# A nanobody against the strand and helix face of a putative anti-sigma factor antagonist

The surface covered by this nanobody (VHH) consisted of an exposed β-strand edge, the loop that follows it and a neighbouring helix. It belongs to a putative anti-sigma factor antagonist from Ilumatobacter, and the sequence used may represent a single domain of that protein. All structures and outcomes described here were computed, and none was measured experimentally.

Target sequence: MREPSGQLDLEIVVRGEIGHPRAELRVAGEFDRLQVGRFDKAATALSEAIEQLTVDLSRTTIIDSAALGSLVRLRHALDRRGCTLRVVVATPFQETVLRVSGLFDFLGVEVGDRP

Starting nanobody: QVQLVESGGGLVQAGASLRLSCAASGSTSSIRIIKMGWYRQAPGKQRELVAAILGDGELKNYADSVKGRFTISRDRAKNMVYLQMNSLKPEDTAVYYCNFLVQRNSNLDESWGQGTQVTVSS

Predicted structure:
């Protein structure tokens, strides 16, 4: 039995206006236990310099319990520093994962189109 | 791997100005710079963000304690980042660190300099 090797692509887009910097962390591929460390490091480093972070999961193919745990830890960390978190999903499967986990409202999940 | 070297620190009197420089070197092909920033750490305190440039443009963010006195800028051609520090105060005394967050292919890479001391006497 072959387990797929986790492949996670992270893309950062900086946005905002003078004095109100924002960023989008776009996550593509397999967001799972093998990849949460890369995500955590990127999100932490980016959030120190911005007032809003959008985590865009619209291109993910896997989101497991470790990834959900990472998002919860991120929400708590951002709340402590006054940085607003938005989480975006696009597919019914992604939306279902967030809803059945009980995290949809806690993470402020939005259902949208890919940017 | 990007290597960062700070310079321009020193001992000055309150009210003076200093300009810190950060030179980036090493493997720079196929990278996209996400954040270039200056952090500082005073004795007995945690490291804090001072100023950052985000993305390709001139979107800048400053700590409240330095707004109006400090200016961050870059020279794209020379891979240099500067921090102009005006109206220096004793509370600005700290080791100042340069920090780059870059994207290389599908990976993010964070680099720190070794620091440069700024001491402001009253």
């Amino acid at each position: 039995m072959r387990e797929p090797s986790g492949q996670l692509d992270l893309e950062i887009v900086v946005r905002g206006e003078i004095g109100h910097p924002r960023a989008e962390l776009r996550v593509a591929g397999e967001f799972d236990r093998l990849q949460v460390g890369r995500f955590d490091k990127a999100a932490t480093a980016l959030s120190e310099a911005i007032e809003q972070l959008t985590v865009d999961l619209s291109r993910t193919t896997i989101i497991d319990s470790a990834a959900l745990g990472s998002l919860v830890r991120l929400r708590h960390a951002l709340d402590r520093r006054g940085c607003t978190l938005r989480v975006v999903v696009a597919t019914p499967f992604q939306e279902t994962v967030l809803r059945v986990s009980g995290l949809f409202d806690f993470l402020g999940v939005e259902v949208g189109d890919r940017p | 791997q990007v290597q960062l070297v700070e310079s321009g620190g020193g001992l000055v009197q309150a009210g003076a100005s200093l300009r810190l420089s950060c030179a980036a070197s090493g493997s720079t092909s196929s990278i996209r710079i996400i954040k270039m920033g200056w952090y500082r750490q005073a004795p007995g305190k945690q490291r804090e963000l001072v100023a950052a440039i985000l993305g390709d443009g001139e979107l800048k963010n400053y700590a409240d304690s330095v707004k109006g006195r400090f200016t961050i800028s870059r020279d794209r051609a020379k891979n240099m980042v500067y921090l102009q520090m005006n109206s220096l105060k004793p509370e600005d005394t700290a080791v100042y660190y340069c920090n780059f967050l870059v994207q290389r292919n599908s990976n993010l890479d964070e680099s720190w300099g070794q620091g440069t001391q700024v001491t402001v006497s009253s």

Residues are numbered sequentially along each chain, without an antibody numbering scheme. In the starting model, the binder's CDR3 loop lay against target strand residues D9 to I12 and reached R38, A42 and A45 on the helix. CDR1 met target I12 and A45, CDR2 covered V14, E17, P21 and A49, and the framework touched E48 and A49. Each candidate was made from the best design so far, called the template, and compared with it.

## CDR3 between the strand and the helix

The CDR3 pair Q103->L/S106->R scored below the starting template. Binder Q103 had hydrogen-bonded to the backbone of target L10, while S106 had rested on target D9 and bonded to R38 through its own backbone. The candidate could not be placed reliably on the target, so its contacts are unknown. Leucine cannot make glutamine's side-chain hydrogen bond, a possible cost, but the two changes were not separated.

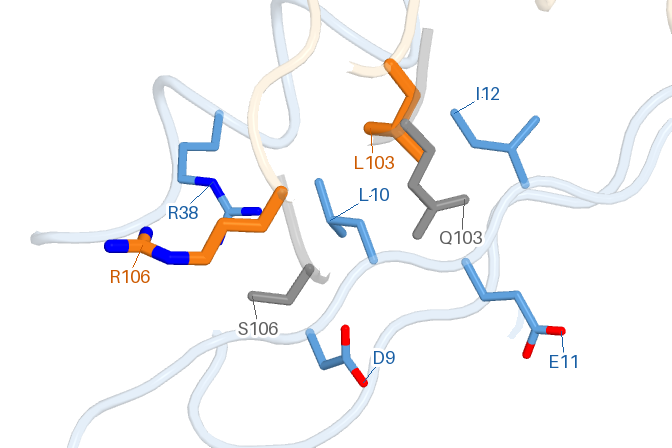
Q103->L/S106->R near target D9 to I12 and R38, with old side chains in gray, new ones in orange and target residues in blue. Each close-up shows one of several predicted models, with close polar atoms joined by dashes; the discussion ignores those that don't recur across predictions.

L108->I, also in CDR3, scored far above the template. Leucine had packed against target I12 and A42, and isoleucine kept both while adding L10. Elsewhere, binder Q103 gained contact with target E11 and a hydrogen bond to the I12 backbone, and binder L59 reached target I18. Branching closer to the backbone probably suited the hydrophobic patch between strand and helix. The change was carried forward.

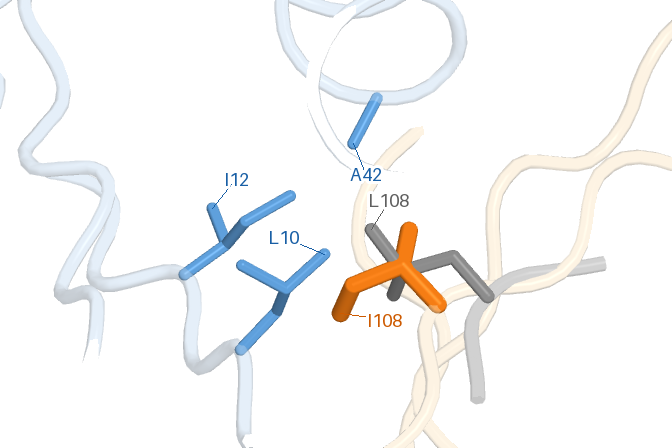
L108->I with target L10, I12 and A42.

The CDR3 change L101->V was predicted to diminish binding sharply. Leucine had spanned target A45 and L46, whereas the shorter valine reached only A45. Binder Q103 also lost its E11 contact and I12 bond, and a backbone hydrogen bond between binder S106 and target L10 disappeared. Leucine's reach onto the helix may therefore help hold CDR3 against the strand, and L101 was retained.

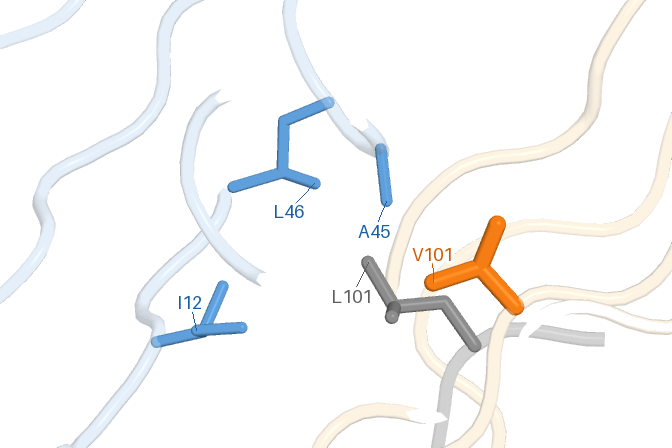
L101->V beside target I12, A45 and L46.

## The two ends of the helix

Combining CDR1 and CDR2 changes, K35->R/L54->G scored far below the template. Binder K35 had bonded to the backbone of target A45, and L54 had nestled against target P21, A49 and I50. No dependable model of the new complex emerged. Glycine removes a hydrophobic side chain and arginine enlarges a charged one, and either could have been responsible.

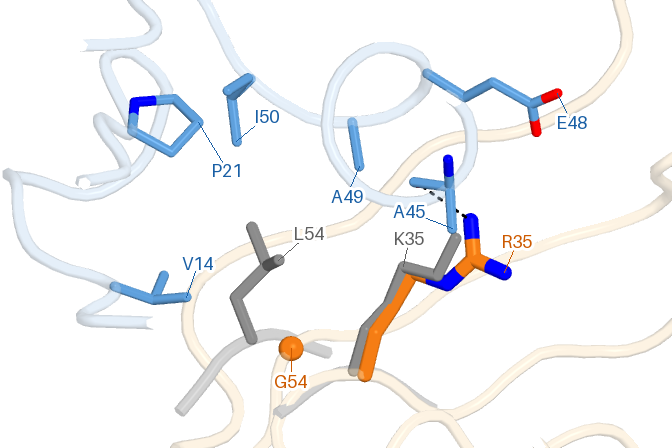
K35->R/L54->G among target V14, P21, A45 and E48 to I50.

N107->D in CDR3 was predicted to boost binding. The asparagine's hydrogen bond to target R38 became a salt bridge. Aspartate has nearly the same shape as asparagine, so the benefit plausibly came from placing a negative charge beside the arginine. This candidate became the template.

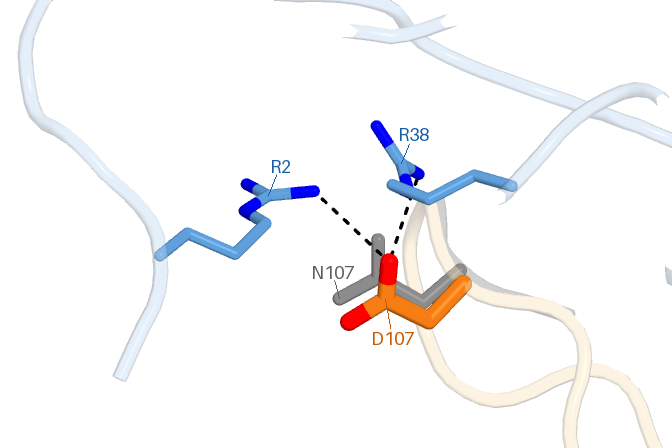
N107->D with target R2 and R38.

## The helix flank and the target loop

L59->S/E110->V, in CDR2 and CDR3 respectively, scored far below the template. Binder L59 had covered target G16 and E17, whereas serine lay against P21. At binder position 110, valine removed a negative charge near target E48 and packed against K41. Contacts around the helix end also shifted: binder L49 and N61 moved from target A49 to E48, binder K35 picked up A49, and binder L54 lost P21. Reduced loop coverage and this rearrangement may have outweighed any relief of repulsion, although neither change was tested alone.

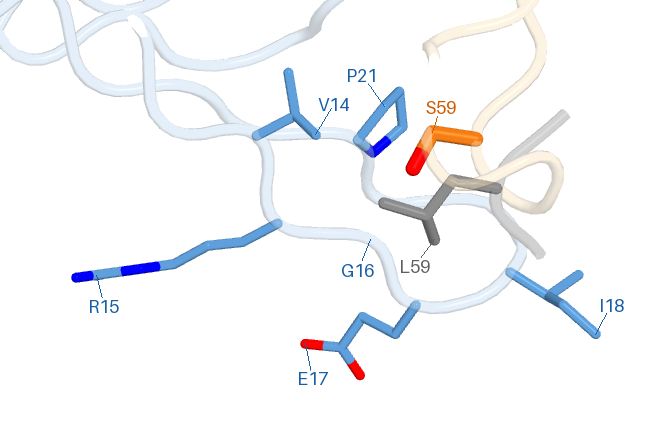
L59->S beside target V14 to I18 and P21.

In CDR3, I108->W was predicted to diminish binding. Tryptophan kept the contacts with target L10, I12 and A42, extended to R38 and K41, and bonded to R38 through its backbone. Meanwhile, binder S106 lost its own bond to R38, and binder L49 gained contact with target E48. The broader contact brought no advantage, perhaps because the large ring disturbed the adjoining loop. Isoleucine stayed.

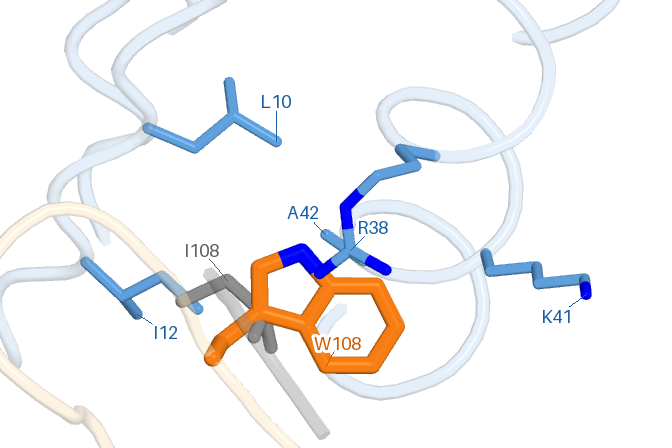
I108->W surrounded by target L10, I12, R38, K41 and A42.

## CDR2 along the target loop

The CDR2 candidate G55->L scored below the template. Glycine had only grazed target V14, and leucine found no stable partner. Binder L54 lost target P21 as binder L59 gained it, while binder D109 formed a salt bridge with target K41 and binder E110 met A45. These contacts do not readily explain the decline; the loop may need glycine's flexibility here.

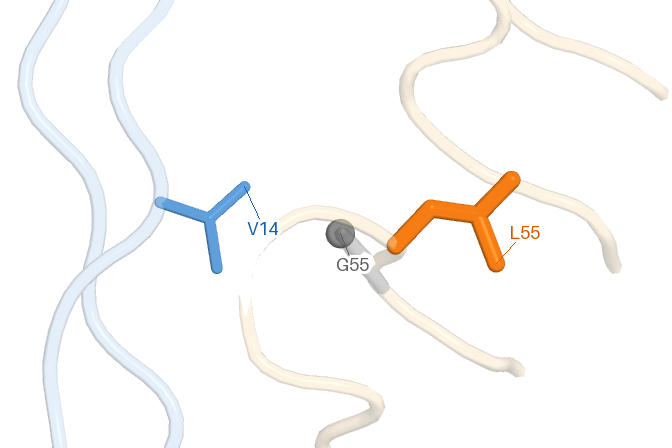
G55->L near target V14.

G57->R, two positions along in CDR2, scored above the template. Glycine had made no lasting contact, but arginine hydrogen-bonded to the backbone of target G16. A long hydrogen-bond donor can reach exposed carbonyl groups, which probably gave CDR2 another hold on the target loop. R57 joined I108 and D107 in the template.

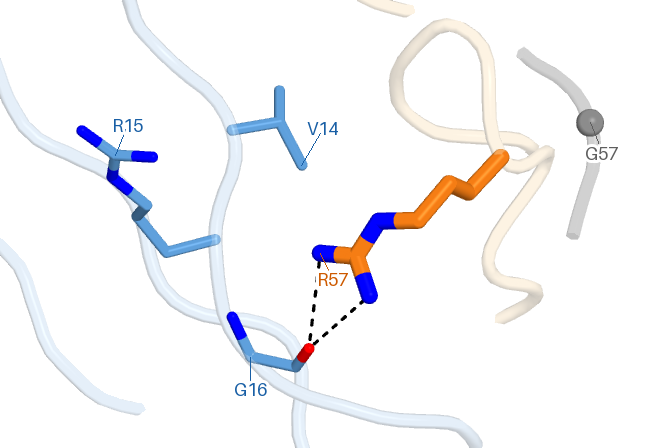
G57->R near target V14, R15 and G16, with the old binder superimposed on the new pose.

With L59->I in CDR2, predicted binding was essentially unchanged. Leucine had lain against target E17 and I18, and isoleucine settled on P21 instead. One packing arrangement apparently substituted for the other when side-chain size was preserved. The template kept leucine.

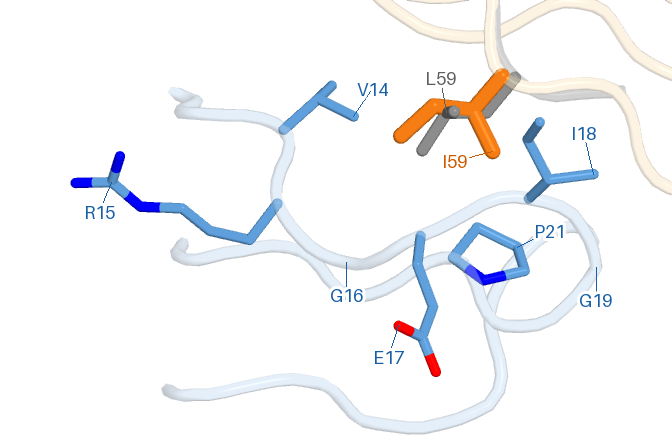
L59->I alongside target V14 to G19 and P21.

## The CDRs around the rim of the site

N61->V/D107->G, spanning CDR2 and CDR3, scored about level with the template and was not adopted. Valine kept the contact with target P21 but lost the hydrogen bond to the A49 backbone, and glycine only brushed target R38 where aspartate had formed a salt bridge. Binder L49 gained target E48, while binder L54 and Q103 lost P21 and E11, respectively. The contacts do not explain why these losses were tolerated, but neither polar interaction appeared indispensable in this combination.

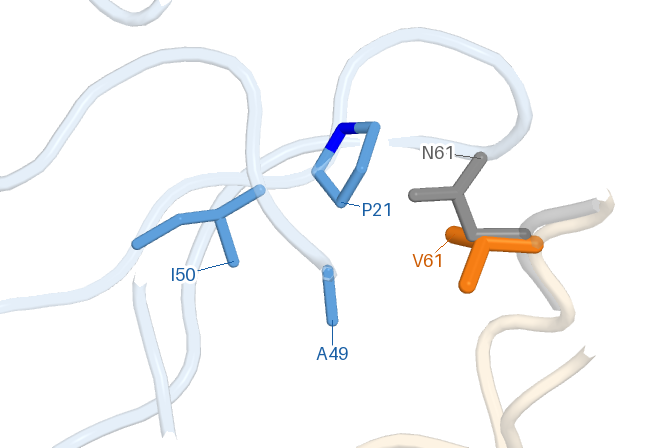
N61->V with target P21, A49 and I50.

The CDR1 change S30->T scored about the same as the template. Neither serine nor threonine engaged the target consistently, so the added methyl group presumably had little to act on. Serine remained.

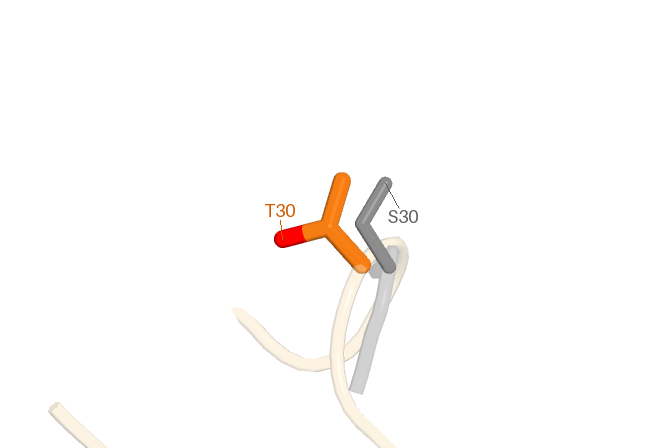
S30->T, with no target residue close enough to be drawn.

Together, the CDR2 changes L59->V/N61->M were predicted to diminish binding. Leucine's packing against target E17 and I18 gave way to glancing contacts with E17, G19 and P21. Asparagine had rested on target P21 and bonded to the A49 backbone, whereas methionine only skimmed P21, E48 and A49. Loosening both positions at once was a plausible cause, though their shares could not be assigned.

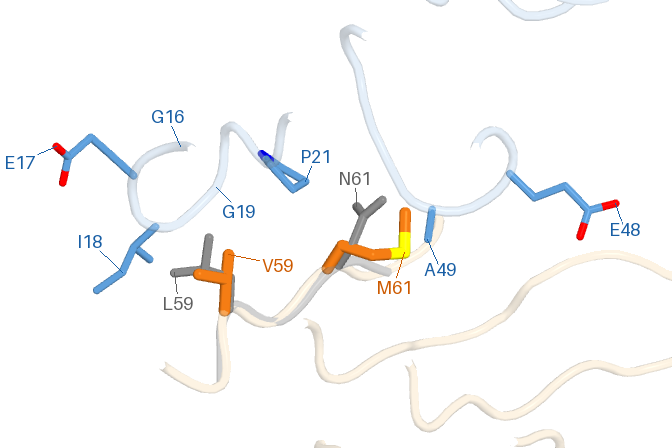
L59->V/N61->M near target G16 to G19, P21, E48 and A49.

## The strand edge

S106->D in CDR3 left predicted binding about where it was. Aspartate preserved the packing against target D9 and both hydrogen bonds from the binder backbone, to target L10 and R38. It also put a like charge beside D9, and binder Q103 lost contact with target E11. The tolerance suggested that this position worked largely through its backbone. The change was not kept.

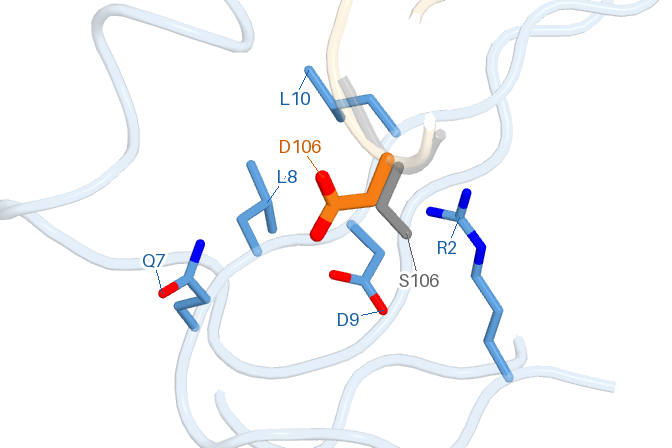
S106->D beside target R2 and Q7 to L10.

Q103->T, in the same loop, scored below the template. Glutamine had bonded to the backbones of target L10 and I12 and lain against E11, but threonine made no persistent contact. A new backbone hydrogen bond between binder K60 and target G19 did not make up the difference. Although polar, threonine was probably too short to reach the strand edge, where glutamine's amide can both donate and accept hydrogen bonds.

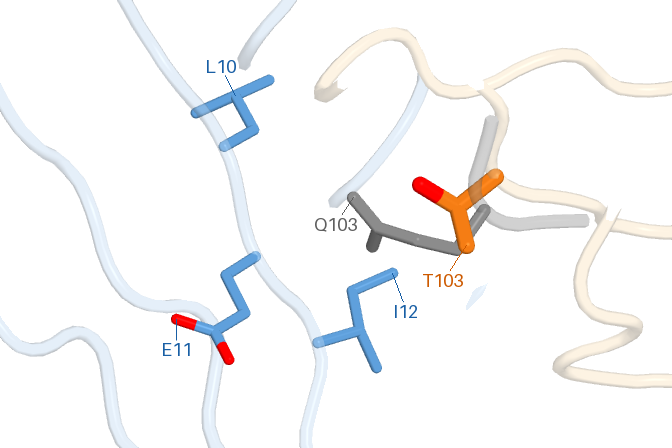
Q103->T with target L10, E11 and I12.

The CDR2 and CDR3 pair G55->I/Q103->Y was predicted to diminish binding greatly. Isoleucine lost glycine's faint contact with target V14, and tyrosine merely grazed target L10, making neither of glutamine's hydrogen bonds. Binder R32 lost its bond to the target I12 backbone, and binder L54 left P21 and A49. New packing of binder D56 and R57 on target V14, and of binder N61 on A49, did not compensate. Other single replacements at each position had also scored below their templates, so both changes may have contributed.

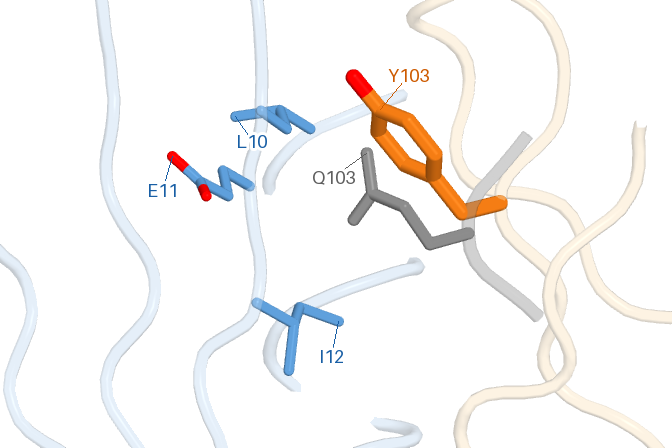
Q103->Y next to target L10, E11 and I12.

## CDR2 at the helix end

A52->V/N61->T, both in CDR2, scored above the template. Valine, like alanine before it, touched target A49 only lightly. Threonine kept the hydrogen bond to the A49 backbone and packed against A49 in place of P21. In the framework, binder L49 gained contact with target E48, while binder Y39 lost its hydrogen bond to that residue. Threonine's hydroxyl and methyl groups may suit this helix end, but neither change can be credited alone. Both were carried forward.

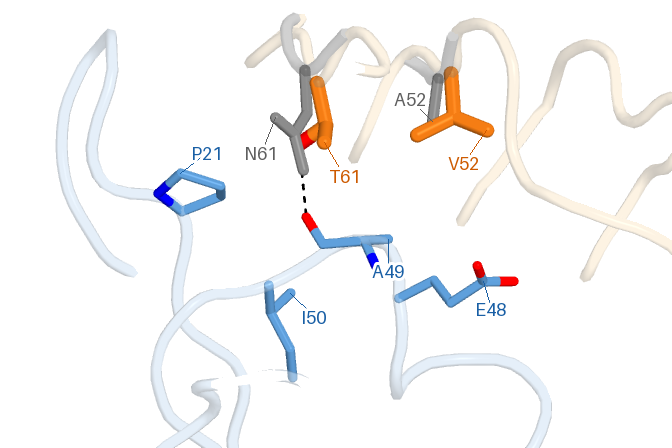
A52->V/N61->T near target P21, E48, A49 and I50.

## The whole interface

The best design overall carried A52->V/G57->R/N61->T/N107->D/L108->I. It scored far above the starting nanobody, and its interface was predicted with confidence.

Final nanobody: QVQLVESGGGLVQAGASLRLSCAASGSTSSIRIIKMGWYRQAPGKQRELVAVILGDRELKTYADSVKGRFTISRDRAKNMVYLQMNSLKPEDTAVYYCNFLVQRNSDIDESWGQGTQVTVSS

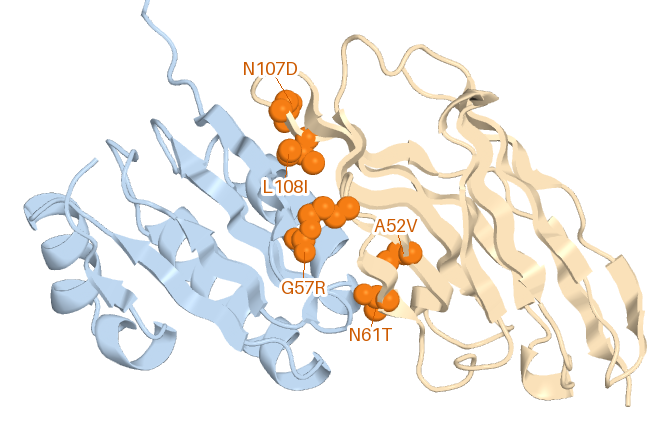
The final complex, with the target in pale blue, the binder in pale orange and the side chains that differ from the start as orange spheres.

The predictions favored a binder that hydrogen-bonded to the target's exposed backbone and fitted medium-sized aliphatic side chains between strand and helix. In CDR3, this meant glutamine at 103 for the backbones of target L10 and I12, leucine at 101 for target A45 and L46, and isoleucine at 108 for target I12 and A42. Aspartate at 107 was preferred to asparagine opposite target R38, although glycine was tolerated in one pair. Binder position 106 bonded through its backbone and accepted serine or aspartate. In CDR1, R32 and I34 held target I12, and K35 bonded to the A45 backbone, though none of these was varied alone.

In CDR2, the predictions favored glycine at 55, arginine at 57 to reach the target G16 backbone, and leucine or isoleucine at 59. Valine at 52 and threonine at 61 were favored as a pair beside target A49, with binder L54 retained against target V14, P21 and A49.

The models argued against shorter side chains at binder positions 101 and 103, tryptophan at 108 and bulky residues at 55. Shrinking L54 or L59 was also disfavored, though only tested alongside other changes. Several candidates gained contacts yet scored below the template, so a new contact was not in itself a sign of better predicted binding.